Side-chain replacements in a minibinder against the ATP synthase epsilon chain

A proline stood out at the site, in a loop beside a sheet of mixed apolar and polar residues. It belonged to the target, the ATP synthase epsilon chain from Planctomycetota: MAQSKGIELVVVTPERQVLSQTVHSVVIPAHDGELGVLPGRASLMCELGIGQLRYSDAAGEHRLFIDGGFAQVHQNSVAVLTTRALSSGEITDDLIRGEESAESGAAARPAAQRQLAHRRVSVMRALRPTRR

The starting binder was a helical minibinder of 68 residues: SDEDFKKRLERINGAGSEEAEKMAKFLAEVVEKNPGLALKVVEILEEIYGSTELGEVVRKMKEVVEAN

Here is the predicted structure of the unmutated complex.
């Protein structure tokens, strides 16, 4: 009932609604940099880059890999439409190796596609669970 | 039937803008992979673009989704 302190975050891929919950804060990977969202912020729309979506709730901070798309910030709502949204646990060594093959073995690919693959590897590595 | 629906969505890009084309392709993929999400997705797109020059394109996409 009292929603004045939260942000309604929805993340959708073509296959499913990945996330729908009230969170304390959101940082979205806009095309040209990270954009922090707090309750009551003015409406805006942005194009997403390849990066991390970060959000916090009572359990702490959480992160998702985002592979481009669209975002809308309106009042206390954030909607993210992206082709892929992956949690840390969904990022496997095989997935990263697949992106690395696309990055390094892409001699026939345009330079822009190689840059995107490089960015994906970088973000995925930053999100991958590591052994401690 | 799903391919007919995708073709109708792709033809809505009468504005010729790159953003409209990307929106149509995203929505077409939703319809292909999980059509139960299509209405939710087009409503989000309407909130993003409804008051912009792309608003009529998005409203047309919504009409197509609602007819199916």
């Amino acid at each position: 009932m009292a929603q004045s302190k939260g942000i309604e975050l929805v993340v959708v891929t073509p296959e499913r609604q990945v996330l729908s919950q009230t969170v304390h804060s959101v940082v979205i990977p806009a095309h040209d940099g990270e954009l922090g969202v707090l309750p009551g912020r003015a409406s805006l729309m942005c194009e997403l880059g390849i990066g991390q979506l970060r959000y916090s709730d009572a359990a702490g901070e959480h992160r998702l890999f985002i592979d481009g798309g669209f975002a809308q910030v309106h009042q206390n709502s954030v909607a993210v439409l992206t082709t892929r949204a992956l949690s840390s646990g969904e990022i496997t060594d095989d997935l990263i190796r697949g992106e690395e093959s696309a990055e390094s073995g892409a001699a026939a690919r345009p330079a822009a596609q190689r840059q995107l693959a490089h960015r994906r590897v970088s973000v995925m590595r930053a999100l991958r669970p590591t052994r401690r | 039937s799903d391919e007919d629906f995708k073709k109708r969505l792709e033809r809505i890009n009468g504005a010729g803008s790159e953003e409209a084309e990307k929106m149509a392709k995203f929505l077409a993929e939703v319809v292909e992979k999980n059509p139960g999400l299509a209405l939710k997705v087009v409503e989000i797109l309407e909130e993003i673009y409804g008051s912009t020059e792309l608003g009529e394109v998005v409203r047309k996409m919504k009409e197509v989704v609602e007819a199916n």

All structures and binding outcomes were predicted by computer, and none was measured. Each round began from the working design, the best so far. Below, target residues are labelled as such, and all others are the binder's.

Round 1 tried p.Phe26Thr/p.Asn34Ala. Phe26, in helix 2, lay against target Thr13, Pro14, Leu81 and Thr82, while loop residue Asn34 hydrogen-bonded to the backbone of target Glu15. Applied to the working design, the pair strongly disfavored predicted binding. No reliable pose emerged, plausibly because both aromatic packing and a hydrogen bond had been removed.

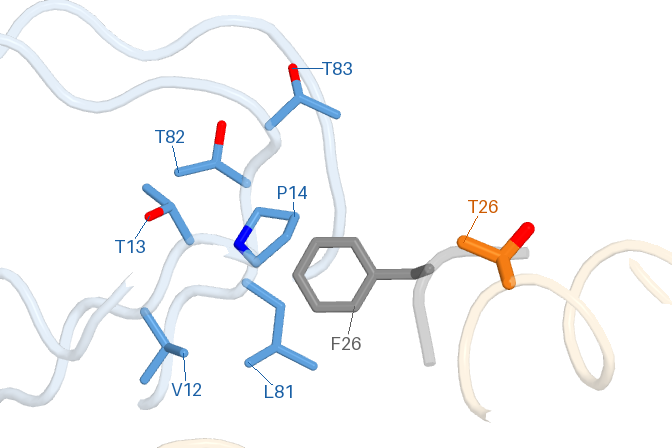
p.Phe26Thr on the earlier pose near target Pro14 and Leu81, with the old side chain gray, the new orange and target residues blue. These views use one predicted model apiece and draw its polar contacts as dashes; the text goes by what most predictions agree on, which may be fewer bonds.

Round 2, p.Lys22Arg/p.Phe26Ala, changed the same phenylalanine and a helix 2 lysine salt-bridged to target Glu47. The modelled hold loosened greatly, leaving the binder's placement uncertain. Since arginine preserved the charge, the missing ring was the likelier cause.

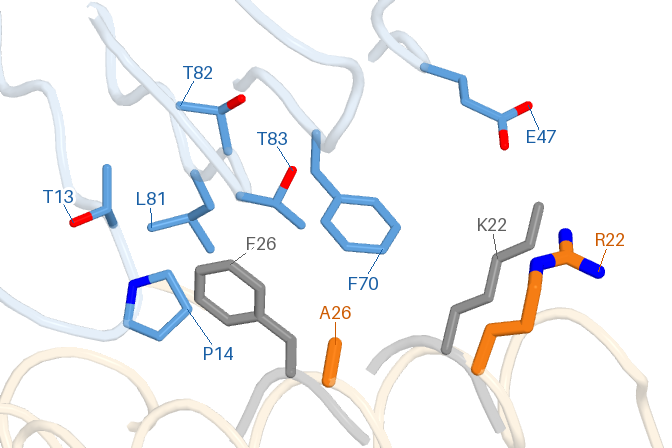
p.Lys22Arg/p.Phe26Ala on the earlier pose, near target Pro14, Glu47 and Phe70.

In round 3, p.Glu29Lys/p.Leu45Ile altered residues touching target Pro14 from helix 2 and target Leu81 from helix 3, respectively. In short, predicted binding was about the same. Both contacts survived, suggesting some tolerance at these positions, but neither replacement was kept.

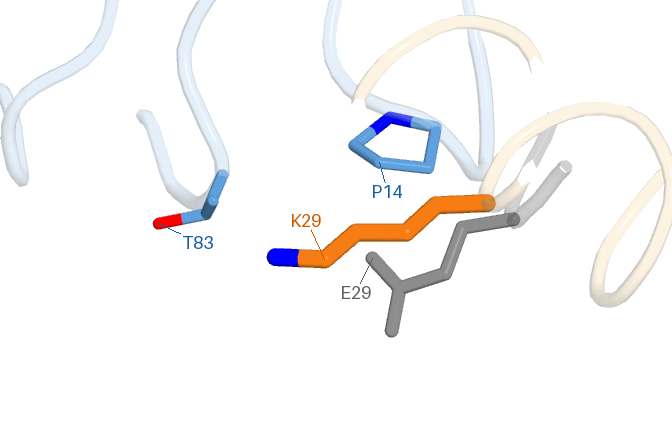
p.Glu29Lys beside target Pro14 and Thr83.

Round 4 made p.Glu47Lys/p.Ile48Asn/p.Tyr49Val, where helix 3 ran into a loop. The Glu47 backbone bonded to target Gln72, Ile48 touched target Met45, Ala71 and Gln72, and Tyr49 touched target Met45 and Phe70. The computed outcome was an improvement, and this became the working design. The pose shifted: Asn48 met target Gln72 and His74, Lys47 grazed that histidine, and Val49 had no lasting partner. The Leu45 backbone now bonded to target Gln72. Smaller side chains at 48 and 49 may have let the helix settle differently.

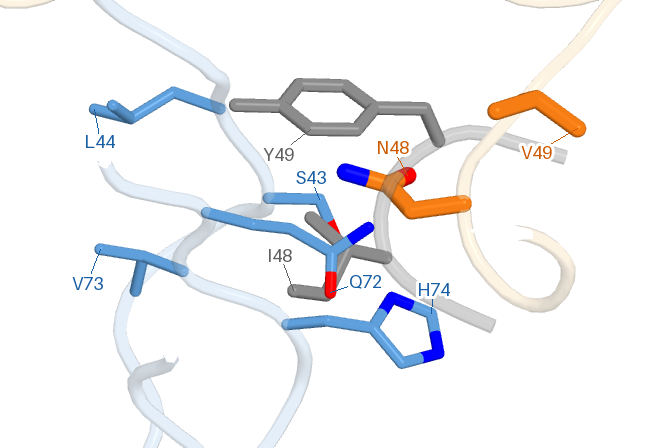
p.Ile48Asn/p.Tyr49Val near target Gln72 and His74, with the old binder overlaid on the new pose.

Round 5, p.Asn48Gln/p.Leu54Lys, lengthened that asparagine and replaced a helix 4 leucine that brushed target Met45. The model left affinity roughly where it was, and the working design stood. Gln48 reached target Ser77 and Ala79, while Lys54 made no stable contact. Gains and losses elsewhere may have cancelled.

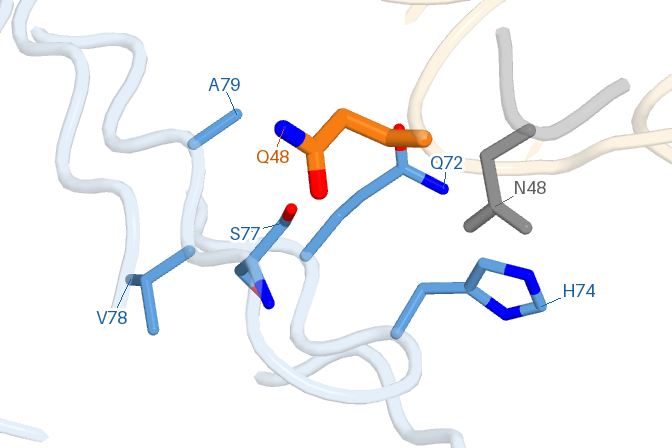
p.Asn48Gln near target Ser77 and Ala79, with the old binder overlaid on the new pose.

Round 6 introduced p.Leu37Lys/p.Asn48Lys into helix 3, where Leu37 rested on target Val12 and Arg16, and Asn48 on target Gln72 and His74. This seemed to hurt predicted binding badly. No dependable pose was found; a lysine beside target Arg16 may have exchanged apolar packing for repulsion.

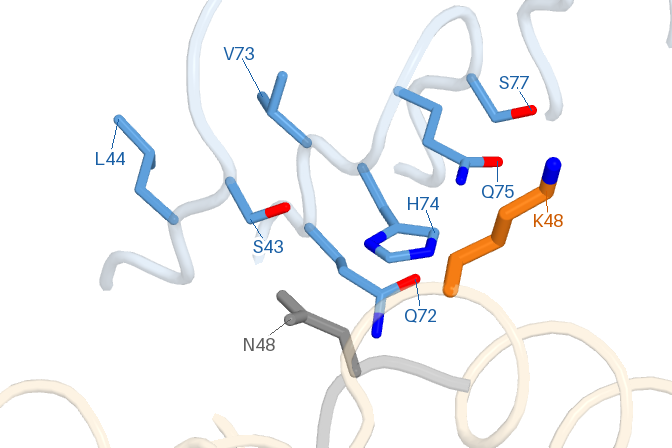
p.Asn48Lys on the earlier pose, near target Gln72 and His74.

Round 7 applied p.Lys22Arg/p.Phe26Ala to the current working design, in which both residues retained their original partners and Lys22 also touched target Phe70. The pair heavily disfavored modelled binding and gave no trustworthy pose. The shifted interface apparently still depended on the ring.

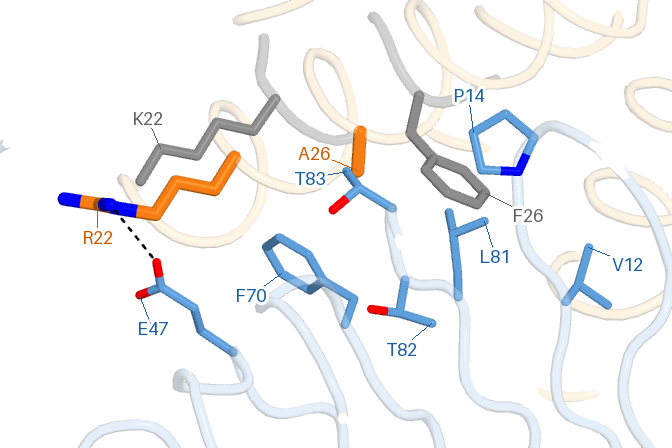
p.Lys22Arg/p.Phe26Ala near target Pro14, Glu47 and Leu81.

Round 8 tried p.Arg8Ala/p.Val30Tyr. Arg8, in helix 1, formed a salt bridge with target Asp32, and Val30, in helix 2, touched target Pro14. The predicted hold weakened sharply, with no settled pose. Tyrosine may have crowded the proline, although the lost charge pair could also have mattered.

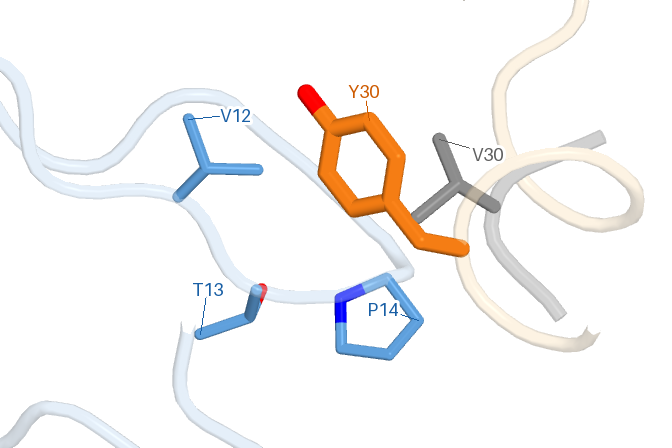
p.Val30Tyr on the earlier pose, near target Val12, Thr13 and Pro14.

In round 9, p.Arg11Thr/p.Leu45Pro replaced another helix 1 partner of target Asp32 and the leucine lying against target Gln72 and Leu81. The forecast, briefly, was much worse binding. The binder could not be placed reliably, perhaps because proline, lacking an amide hydrogen, disrupted helix 3.

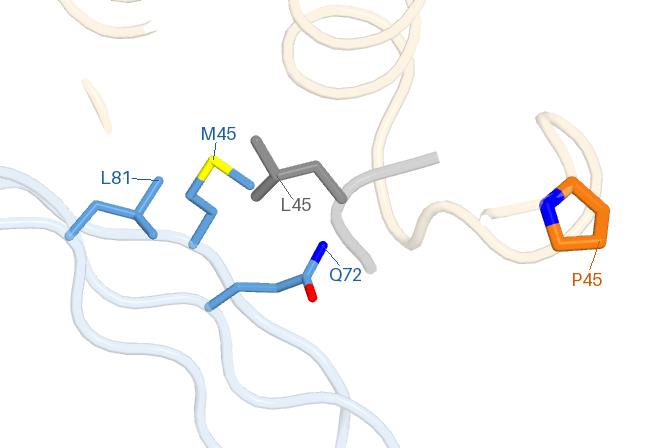
p.Leu45Pro on the earlier pose, near target Met45, Gln72 and Leu81.

Round 10 made p.Glu29Arg/p.Lys33Arg in helix 2. Both old residues touched target Pro14; Glu29 sat near the like-charged target Glu15, with which Lys33 formed a salt bridge. The result was an improvement in predicted binding, and both replacements were carried forward. The arginines preserved the packing, though Arg33 showed no salt bridge at this stage. Relief of repulsion was plausible but insufficient as an explanation, since lysine at 29 had brought no gain in round 3, in a different background.

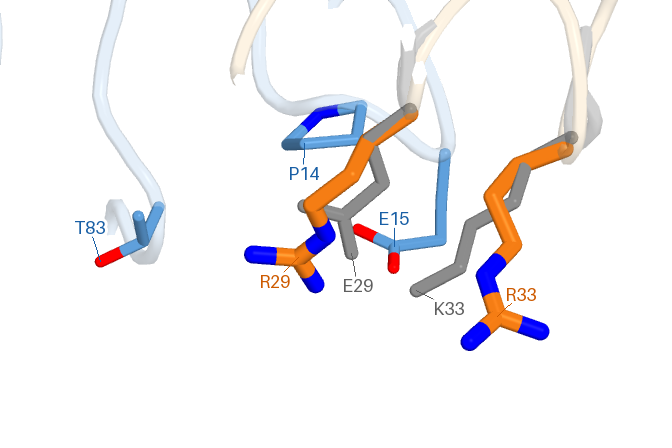
p.Glu29Arg/p.Lys33Arg beside target Pro14, Glu15 and Thr83.

Round 11, p.Arg33Tyr/p.Gly50Thr, changed the arginine against target Pro14 and Glu15 and a loop glycine skimming target Met45. The model put affinity far lower and offered no convincing pose. Either losing the positive charge or restricting a flexible turn could have been responsible.

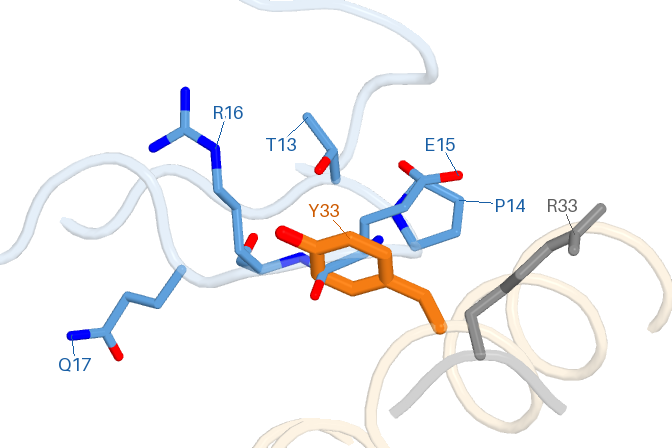
p.Arg33Tyr on the earlier pose, near target Pro14 and Glu15.

Round 12 tested p.Lys22Ile/p.Phe26Leu, replacing the lysine paired with target Glu47 and the ring spanning target Pro14 and Leu81. Modelled binding appeared to suffer greatly. Ile22 touched target Glu47 and Phe70 without a salt bridge, and Leu26 lay on target Gly69, Leu81, Thr82 and Thr83, losing target Thr13 and Pro14. Apolar character alone was probably not enough to span loop and sheet.

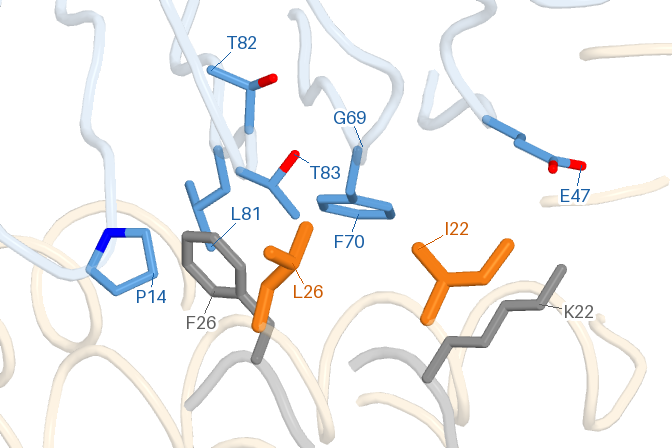
p.Lys22Ile/p.Phe26Leu near target Glu47, Phe70 and Leu81.

In round 13, p.Phe26Val/p.Lys40Thr altered that ring and a helix 3 lysine hydrogen-bonded to target Gln17. The combination strongly disfavored computed binding, and no secure pose remained. Valine was presumably too short to cover the same surface, and both new residues were β-branched, a shape that suits helices poorly.

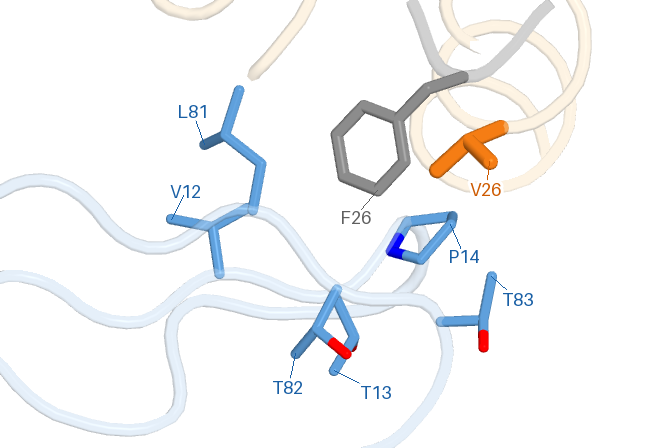
p.Phe26Val on the earlier pose, near target Pro14 and Leu81.

Round 14, p.Glu19Asp/p.Phe26Val, combined the same ring replacement with shortening a helix 2 glutamate that grazed target Phe70. The predicted grip slackened severely, again without a credible pose. The shared valine was the simplest explanation, although it was never tested alone.

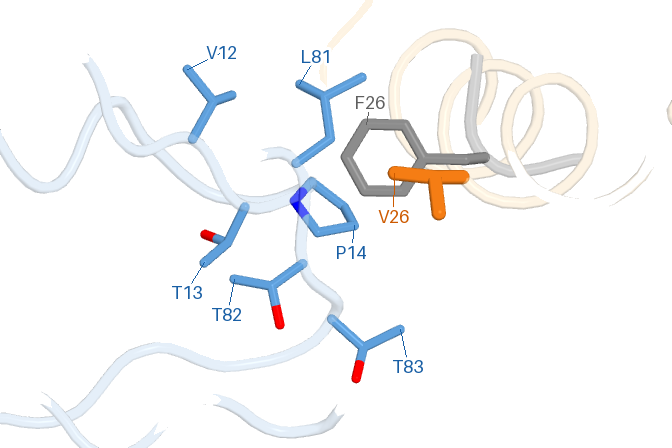
p.Phe26Val near target Val12, Pro14 and Thr82.

Round 15 tried p.Ala28Ile/p.Leu45Met. Ala28, in helix 2, had no persistent target contact; Leu45 touched target Leu81 and bonded through its backbone to target Gln72. In brief, better binding was expected, and the pair joined the working design. Met45 kept both interactions and Ile28 stayed off the interface, while Glu19 gained target Met45, Phe26 gained target Phe70, and some other contacts lapsed. Flexible methionine may have eased the fit, or isoleucine may have adjusted the binder's own packing.

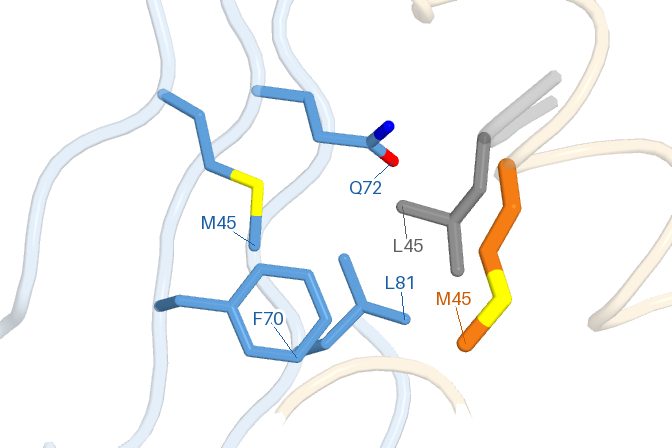
p.Leu45Met near target Met45, Phe70, Gln72 and Leu81.

Round 16 made p.Gly36Ser/p.Glu53Asp, in helices 3 and 4, at positions without regular target partners. The computed outcome was a decline. Neither new residue engaged the target, so their contacts did not explain it, although Glu19 and Phe26 lost some packing.

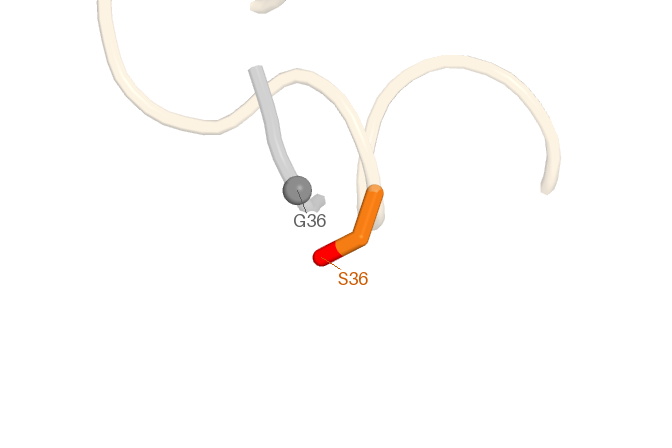
p.Gly36Ser, with no target residue close enough to draw.

Round 17, p.Asn34Gln/p.Met45Lys, changed the asparagine bonded to the target Glu15 backbone and the methionine on target Leu81. The model suggested far lower affinity and yielded no firm pose. Burying a charge against leucine was probably costly, and glutamine may have been too long for the hydrogen bond.

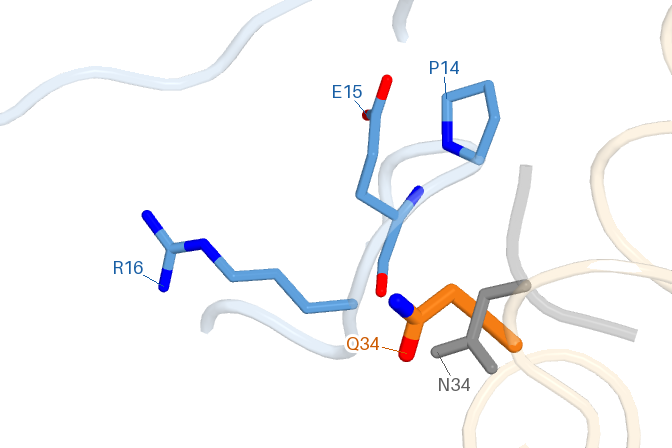
p.Asn34Gln on the earlier pose, near target Pro14, Glu15 and Arg16.

In round 18, p.Ile44Leu/p.Val57Ile altered a helix 3 residue touching target Val10 and a helix 4 residue off the interface. It seemed to matter little for predicted binding and was not retained. Leu44 additionally reached target Val12 and Ala79, but the wider contact brought no evident benefit.

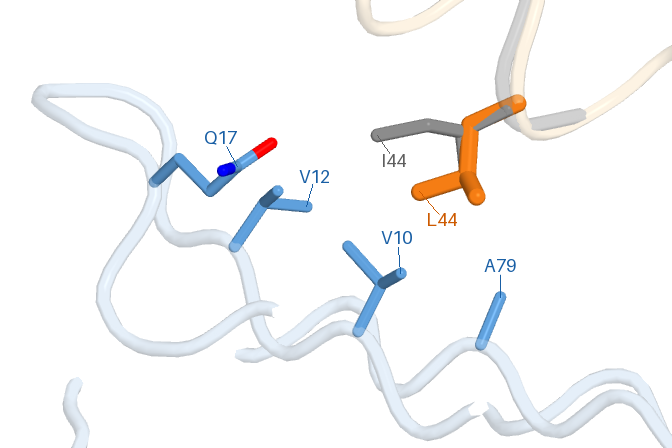
p.Ile44Leu near target Val10, Val12 and Ala79.

Round 19 tried p.Glu19Asp/p.Arg29Gln/p.Val30Ala. Glu19 touched target Met45, Arg29 and Val30 touched target Pro14, and Arg29 also hydrogen-bonded to target Thr83. Together the replacements strongly disfavored predicted binding, leaving the pose unresolved. Shortening all three probably stripped too much contact from helix 2.

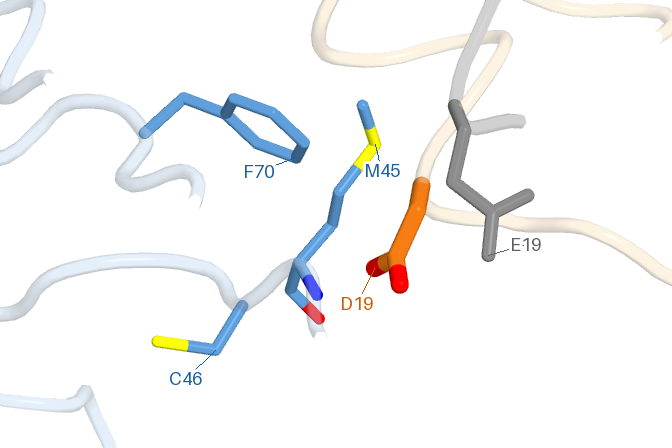
p.Glu19Asp near target Met45, Cys46 and Phe70.

The best design overall was therefore that of round 15, predicted to bind far better than the start. It carried p.Ala28Ile/p.Glu29Arg/p.Lys33Arg/p.Leu45Met/p.Glu47Lys/p.Ile48Asn/p.Tyr49Val, giving the sequence: SDEDFKKRLERINGAGSEEAEKMAKFLIRVVERNPGLALKVVEIMEKNVGSTELGEVVRKMKEVVEAN

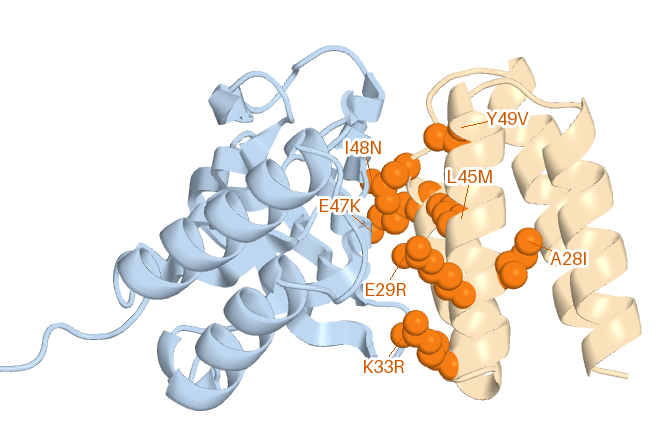
The final complex, with the target pale blue, the binder pale orange and side chains that differ from the start as orange spheres.

The predictions favored a binder that surrounded target Pro14, with phenylalanine at 26 spanning loop and sheet, compact valine at 30, and arginines at 29 and 33. In the final model Arg33 paired with target Glu15, whose backbone bonded to Asn34, and Lys22 lay against target Glu47 and Phe70. Helix 3 was best served by apolar residues at 37, 44 and 45, followed by Lys47 and Asn48, which ultimately formed a salt bridge with target Glu8 and a hydrogen bond with target Ser77, respectively. The predictions disfavored designs with smaller residues at 26, tyrosine at 30 or 33, alanine at 30, alanine or glutamine at 34, lysine at 37 or 45, or proline at 45. Because replacements always came in groups, each preference remained an inference, with the ring at 26 the most consistently supported.